# Fitting a helical minibinder to an FHA domain

The surface this binder covers is a patch of strands bearing phenylalanine, isoleucine, leucine and methionine side chains, bordered by polar loops. It belongs to an FHA domain-containing protein from Chloroflexota. All structures and outcomes here come from computational prediction, and none from laboratory measurement.

Target sequence: MSNEPERNVFLIINQQITPLIKDVTSFGRLLDNDVVLQDESISRHHAEICSEDGKYILIDKNSTSGTFVNGRRIARCVLNSGDLISLATLQIMFVNNNSKIADHSALATNNLVLKSNRKGDPDGA

Starting binder: SETEIAKNNLLTFIKMLKENSAMYEKVKGDSIMGELKKIALKEIRRQIRLWKAEWKKLLREAAAQ

Folding the sequences together gives this model.
């Protein structure tokens, strides 16, 4: 049991741990984002993670290069602990130690990275 | 092909996870950061196991064709 107010929900970005404290955490190249990513391939306002009822939802904000979870392009995706988020060439791992970890044996990599329909998928799941 | 793309993605992911785990094992943080790094290591190790299992499945399916 922790004696401190701490978050068991965080991101790993470039080997740095970034706790998810806000209801909405924005990602992008511009300084008005919560997570500022200085890479030319990243859009000004690239993506957001929204916290709703204990769930964390990743939302692509019409980015130029797309937002990917476990190799699958998404428009909107409920995140599970251990999910690999890709923004352009940047890899981000989502960690949620507050919830029971579901089985990842049916990873999107098997079903989506190996299929060509991801280019035409307007709403990734 | 598709199997090679999945293989390269898996290898890249595993490499990144191993680099992160090695970094976290070396760094001594304060009690708050130390706890977060322990949680991160546990999740990274779990993900390495899960992705390696997925790799084995891909190899089996390819060999069965």
């Amino acid at each position: 049991m922790s004696n401190e107010p701490e978050r068991n929900v965080f991101l790993i970005i470039n080997q740095q741990i970034t706790p998810l404290i806000k209801d909405v955490t924005s990602f992008g190249r511009l300084l008005d984002n919560d997570v500022v990513l200085q890479d030319e391939s990243i859009s000004r306002h690239h993506a957001e993670i929204c916290s709703e009822d204990g769930k964390y939802i990743l939302i692509d904000k019409n980015s130029t290069s797309g937002t990917f979870v476990n190799g699958r392009r998404i428009a909107r995706c409920v995140l599970n602990s251990g999910d690999l988020i890709s923004l352009a060439t940047l890899q981000i791992m989502f960690v949620n130690n507050n919830s029971k970890i579901a089985d990842h044996s049916a990873l999107a990599t098997n079903n989506l990275v190996l299929k060509s329909n991801r280019k035409g998928d307007p709403d990734g799941a | 092909s598709e199997t090679e793309i999945a293989k390269n993605n898996l290898l890249t992911f595993i490499k990144m996870l191993k680099e992160n785990s090695a970094m976290y094992e070396k760094v001594k943080g304060d009690s708050i950061m130390g706890e977060l790094k322990k949680i991160a290591l546990k999740e990274i190790r779990r993900q390495i196991r899960l992705w390696k299992a997925e790799w084995k499945k891909l190899l089996r399916e390819a060999a069965a064709q």

The binder has 65 residues and meets the target with two helices. At the start, helix 1 lies against target residues including Q15, L84 and Q91, while helix 2 covers the target's F10, I12, I17 and M93 and reaches the loop at S81. Each step makes a mutation in the parent, the best design so far.

## N20->Q

Binder N20, in helix 1, only grazes the target's I12 and Q15. What happens if its amide sits one carbon farther out, as in glutamine?

Predicted binding is essentially unchanged, and the starting design remains the parent. The pose shifts, adding packing between binder F13 and target L112 and a hydrogen bond between binder Q47 and target H104. Q20 itself still only brushes I12 and Q15, so the extra reach seems to find little use.

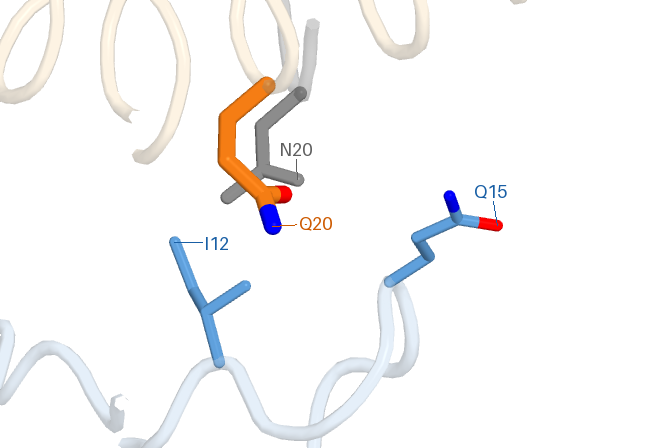
N20->Q beside target I12 and Q15, with the old side chain in gray, the new one in orange and target residues in blue. Each close-up shows one of several predicted models, with close polar atoms joined by dashes; the text follows the consensus of the predictions, so the two can differ.

## E43->D

In helix 2, E43 hydrogen-bonds to target S81 and rests against S81, G82, M93 and V95. Can aspartate, with the same charge on a shorter side chain, do that job?

The mutation is predicted to destabilize the complex, so E43 stays. No reliable pose emerges from which to read new contacts. Since the charge is preserved, length is the likely issue: glutamate can lie across the nonpolar surface and still reach the serine.

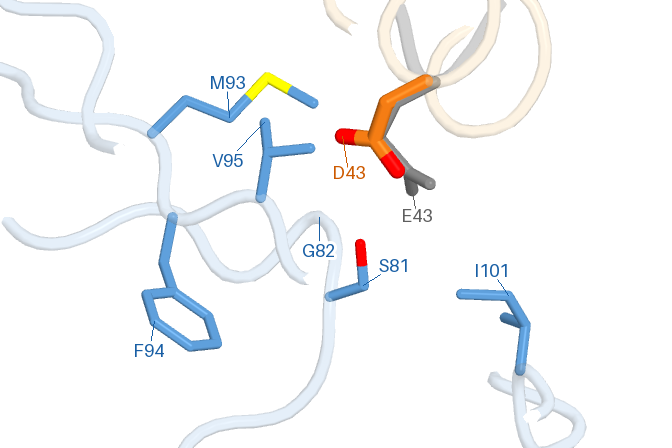
E43->D laid onto the parent's pose, with target residues including S81, G82, M93 and V95.

## I44->K

Next along helix 2, I44 sits against the target's I12 and M93. How does a long, positively charged lysine fare here?

Predicted affinity is lower, and the parent stands. The variant cannot be placed on the target with confidence. Lysine would probably have to shed water from its charged tip between these nonpolar side chains, with no partner to compensate.

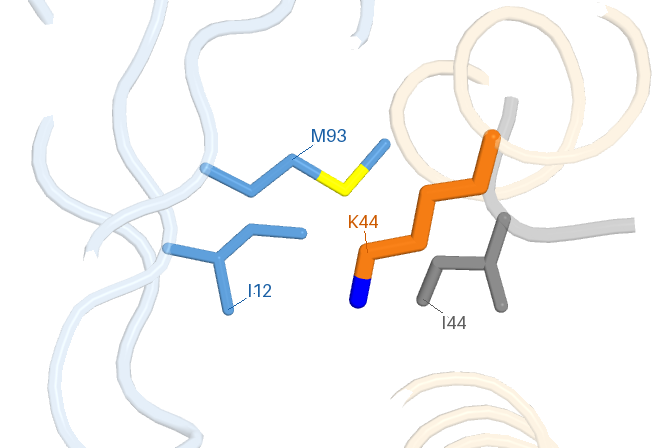
I44->K laid onto the parent's pose beside target I12 and M93.

## A40->I

The methyl group of A40, in helix 2, touches target F10 and I12. What does isoleucine's larger hydrophobic surface do against these neighbours?

The modelled interface deteriorates, and alanine is retained. With no dependable pose, the cause must be inferred. The helix may approach the target so closely here that a branched side chain pushes the two apart.

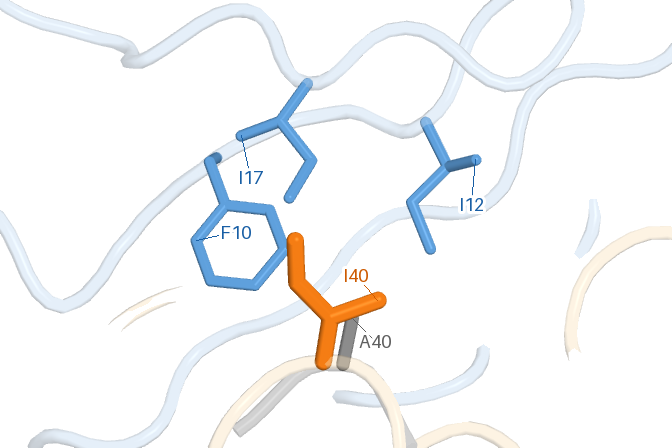
A40->I superimposed on the parent's pose, with target F10, I12 and I17.

## I44->V

Valine is isoleucine less one carbon. What follows when it replaces binder I44 against the target's I12 and M93?

Predicted affinity is far higher, and this variant becomes the parent. V44 keeps M93 but lets go of I12, as does binder Y24. The binder settles into a new pose in which helix 1 gains contacts: I5 with target G71, N9 with target N70, and T12 with target L84. The benefit plausibly comes from this reseating, which a smaller side chain may allow while staying nonpolar, unlike lysine.

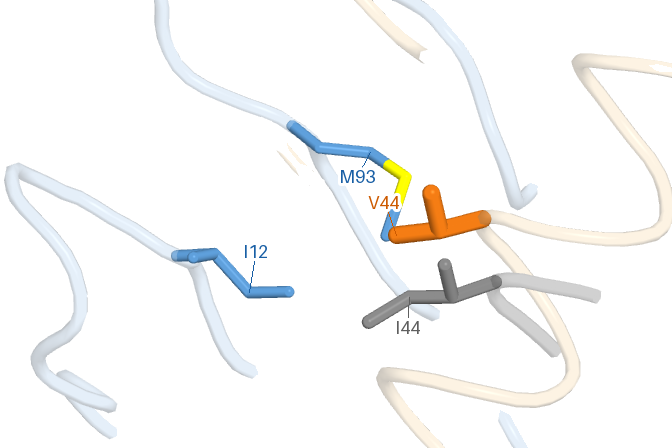
I44->V beside target I12 and M93, with the old binder laid onto the new pose.

## I32->W

I32, in helix 2, has no consistent contact with the target. What comes of giving it the reach of tryptophan?

This is expected to reduce affinity sharply, and the parent keeps I32. W32 does reach the target, at R7 and P19, and in the shifted pose binder M16, Q47 and W51 gain contacts with target Q91, M93 and L84, respectively. However, binder I5 leaves target G71, and binder N9 loses both its packing and its hydrogen bond with target N70. The ring seems to draw the binder away from a loop worth more than the added contacts.

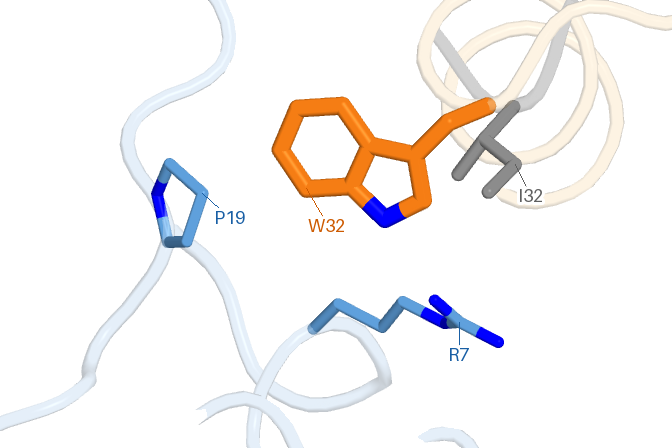
I32->W with target R7 and P19.

## A40->G

Glycine would remove the methyl group that binder A40 sets against target F10 and I12. How does the interface respond to the extra room?

Predicted binding is greatly reduced, so A40 stays. No trustworthy pose is found. Glycine probably leaves a gap over the hydrophobic patch and also makes the helix less stable. Together with the isoleucine result, this suggests a space that suits about one methyl group.

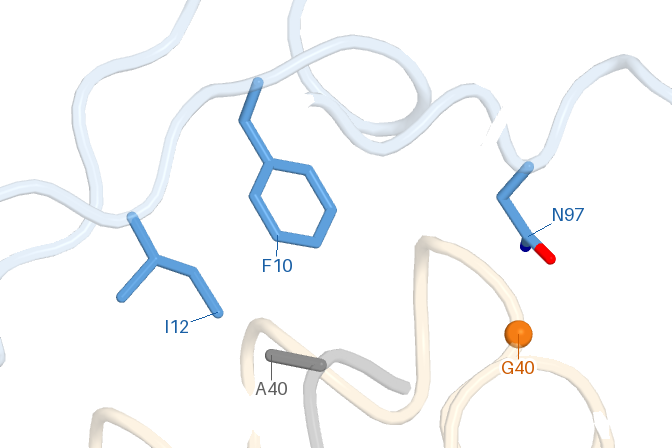
A40->G laid onto the parent's pose, with target F10, I12 and N97.

## K37->Y

K37, in helix 2, lies along the target's I17. What if an aromatic tyrosine takes its place?

The mutation is predicted to stabilize the complex, and Y37 joins V44 in the new parent. Tyrosine keeps the I17 contact and adds a hydrogen bond to the backbone of target Q15. As the pose shifts, binder E2 forms a salt bridge with target R72 and binder M16 meets target Q91, while binder M33 leaves I17. A ring tipped with a hydroxyl likely suits this spot, where a nonpolar side chain adjoins accessible backbone.

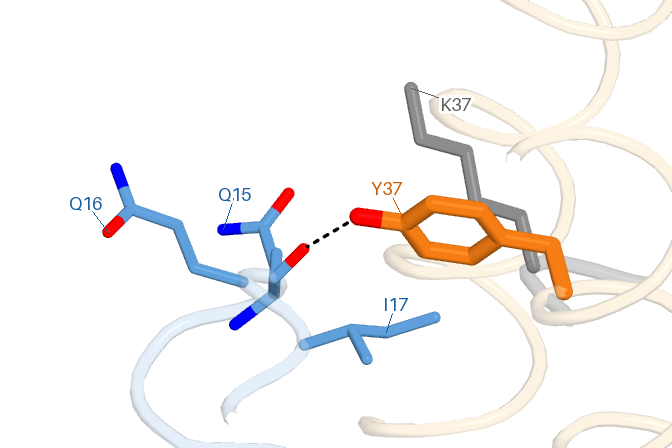
K37->Y with target Q15, Q16 and I17.

## R46->N

From helix 2, R46 hydrogen-bonds to the backbone of target S81. Does it matter if the shorter, neutral asparagine stands in?

Predicted affinity hardly moves, and the parent is kept. N46 makes no lasting contact with the target, so the hydrogen bond is lost at little apparent cost. Water may satisfy that backbone about as well as arginine does.

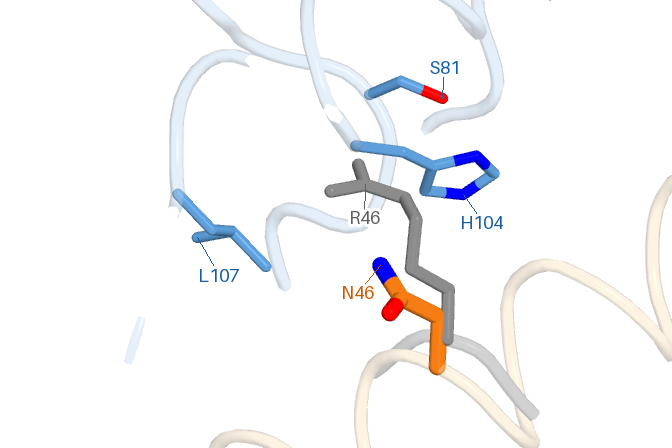
R46->N with target S81, H104 and L107.

## E19->Q

E19, in helix 1, leans on target Q15. What is the effect of glutamine, which keeps the shape and drops the charge?

The modelled interface is about as good as before, so E19 remains. Q19 touches Q15 too, suggesting that this contact does not depend on a negative charge.

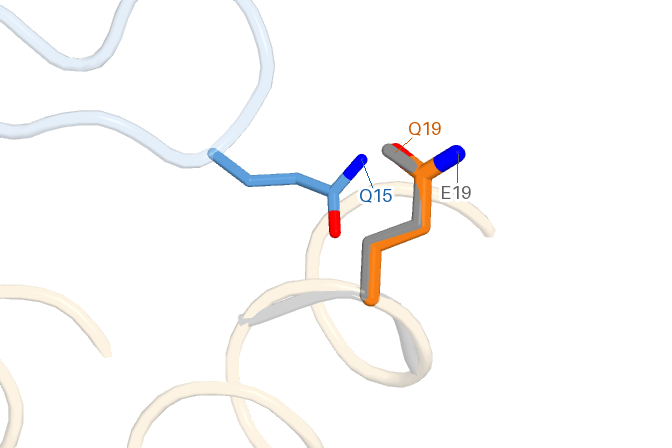
E19->Q beside target Q15, with the old binder laid onto the new pose.

## L50->R

In the current parent, L50 of helix 2 has no regular partner on the target. Can a long, charged arginine find a useful one?

Predicted binding stays level, and the mutation is not carried forward. R50 only skims target N70 and D83. Although the aspartate offers an opposite charge, the approach is probably too glancing to count.

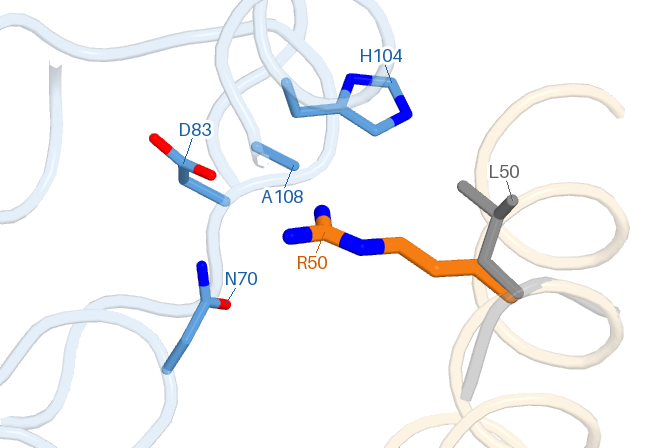
L50->R with target N70, D83, H104 and A108, the old binder laid onto the new pose.

## E19->L

Suppose binder E19, which rests on target Q15, becomes leucine. What does a nonpolar side chain do beside that polar residue?

It is expected neither to enhance nor to reduce affinity appreciably, and the parent stands. L19 still touches Q15 and hydrogen-bonds to it through its own backbone, while a shift in pose separates binder L36 from target R7. The gain and loss may cancel, or both may be minor.

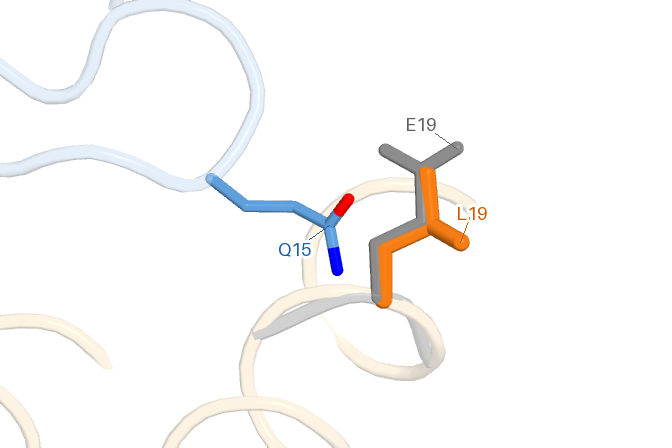
E19->L beside target Q15, with the old binder superimposed on the new pose.

## E2->D

Near the start of helix 1, E2 makes a salt bridge with target R72. What does shortening this acid to aspartate do?

Predicted affinity is much the same, and E2 is retained. D2 forms the same bridge. Unlike the fit at binder position 43, a pairing between a helix end and a flexible arginine can probably absorb a change in length.

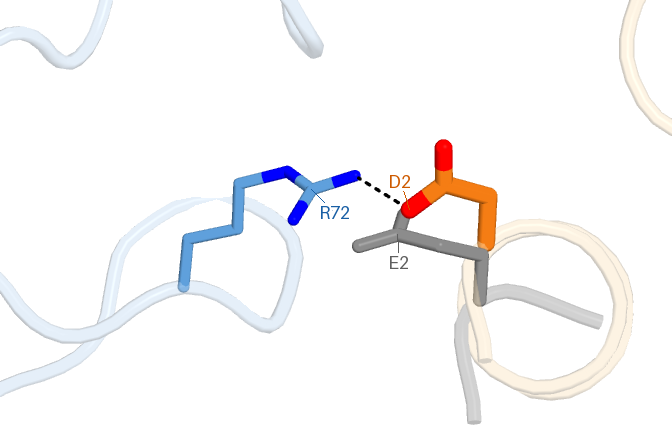
E2->D with target R72.

## F13->A

The ring of F13, in helix 1, covers target L84 and M93. What happens when it is cut back to alanine?

Predicted binding is about unchanged, and the parent keeps F13. A13 has no persistent target contact, but other binder residues adjust: N9 meets target L84, N20 hydrogen-bonds to the backbone of target N14, and E43 trades target M93 for V95. These changes may compensate for the ring, so a large contact residue need not be an essential one.

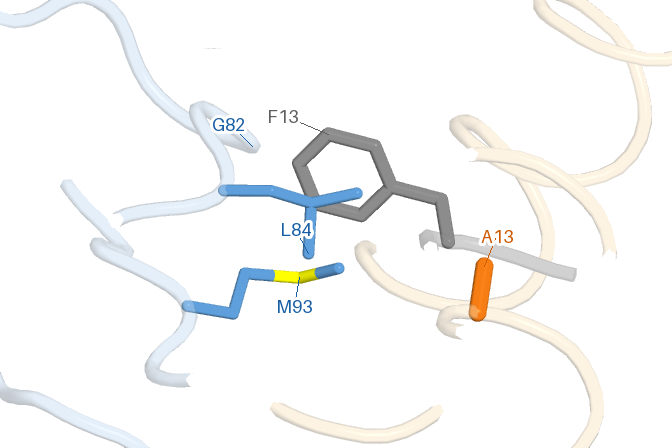
F13->A with target G82, L84 and M93.

## E19->H

Histidine would put a polar ring where binder E19 meets target Q15. Does that shape make a difference?

The complex is predicted to be about as stable as before, and E19 stays. H19 contacts Q15 just as glutamate, glutamine and leucine do, which points to a position with little chemical preference.

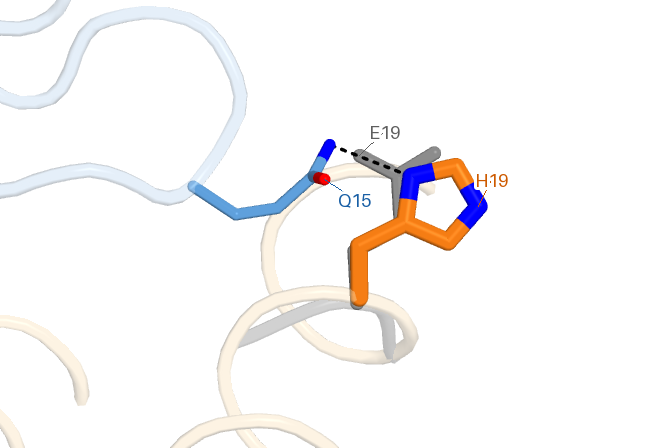
E19->H with target Q15.

## W55->Y

W55 lies well along helix 2, without a sustained target contact. What follows from exchanging it for the smaller aromatic tyrosine?

The modelled interface neither improves nor deteriorates noticeably, leaving the parent in place. The pose shifts, but Y55 also finds no steady partner, presumably because it lies outside the binding surface.

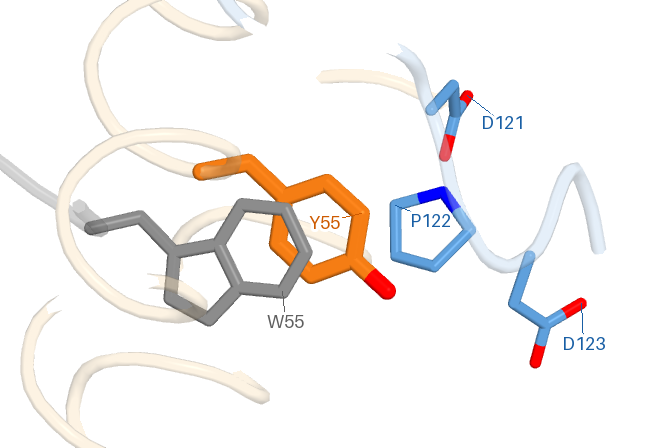
W55->Y with target D121, P122 and D123.

## A53->L

A53, also in helix 2, does not engage the target. Does the added bulk of leucine change anything?

Predicted affinity holds steady, and alanine is kept. L53 makes no stable contact either. Both residues sit comfortably in helices, so the binder's fold is probably little affected.

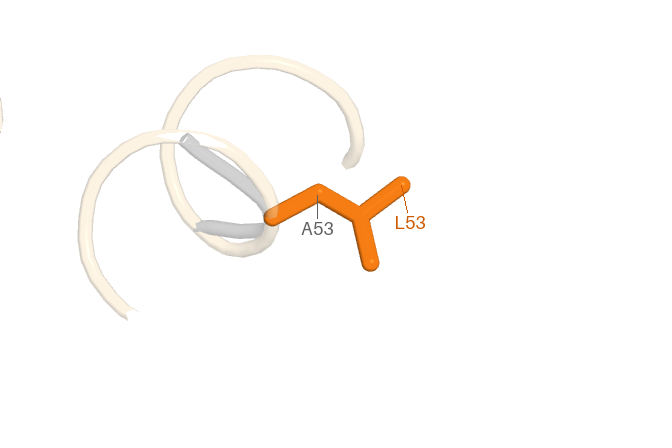
A53->L, with the old binder laid onto the new pose and no target residue close enough to draw.

## A53->S

What if binder A53, with no partner on the target, becomes a small, polar serine instead?

Predicted binding again shows no real change, and the parent stays. S53 also remains clear of the target. The position seems too remote for either size or polarity to matter much.

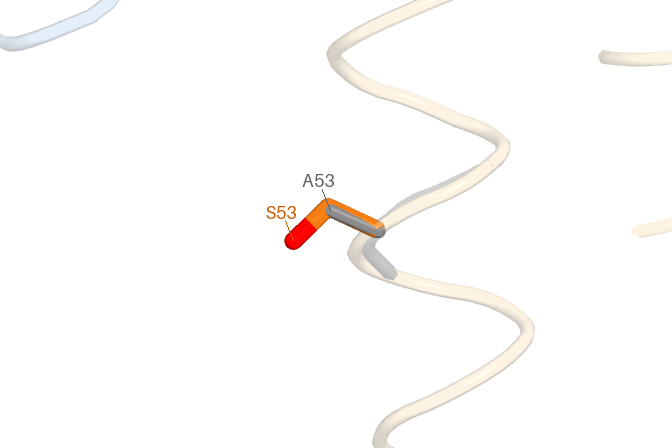
A53->S, with the old binder superimposed on the new pose and no target residue near enough to show.

## What this target wants from a binder

The best design overall is K37->Y/I44->V, with predicted binding far better than at the start and a confidently modelled interface.

Its sequence: SETEIAKNNLLTFIKMLKENSAMYEKVKGDSIMGELYKIALKEVRRQIRLWKAEWKKLLREAAAQ

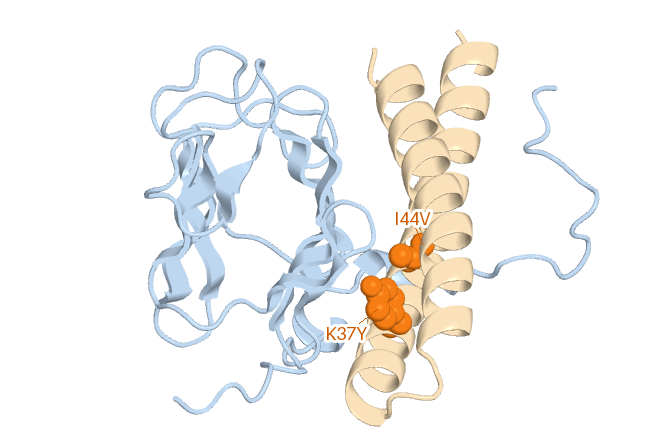
The whole final complex, with the target in pale blue, the binder in pale orange and the changed side chains, Y37 and V44, as orange spheres.

The predictions favor a close fit between helix 2 and the target's hydrophobic strands. Binder position 40 does best with alanine against target F10 and I12, and position 44 with a compact, nonpolar valine against target M93. On either side, they favor residues that combine packing with a hydrogen bond: tyrosine at 37 for target I17 and the Q15 backbone, and glutamate at 43 for target S81 and its neighbours.

Helix 1 appears to support this core, with N9 on target N70, T12 and M16 on the strands, and an acid at position 2 near target R72, though the evidence for their importance is indirect. Binder positions 13, 19, 20, 46, 50, 53 and 55 tolerate the mutations tried without a clear gain.

The predictions argue against isoleucine's bulk or glycine's absence of a side chain at 40, lysine at 44, a shorter acid at 43 and tryptophan at 32. They favor judging a new contact by how it leaves the whole binder seated.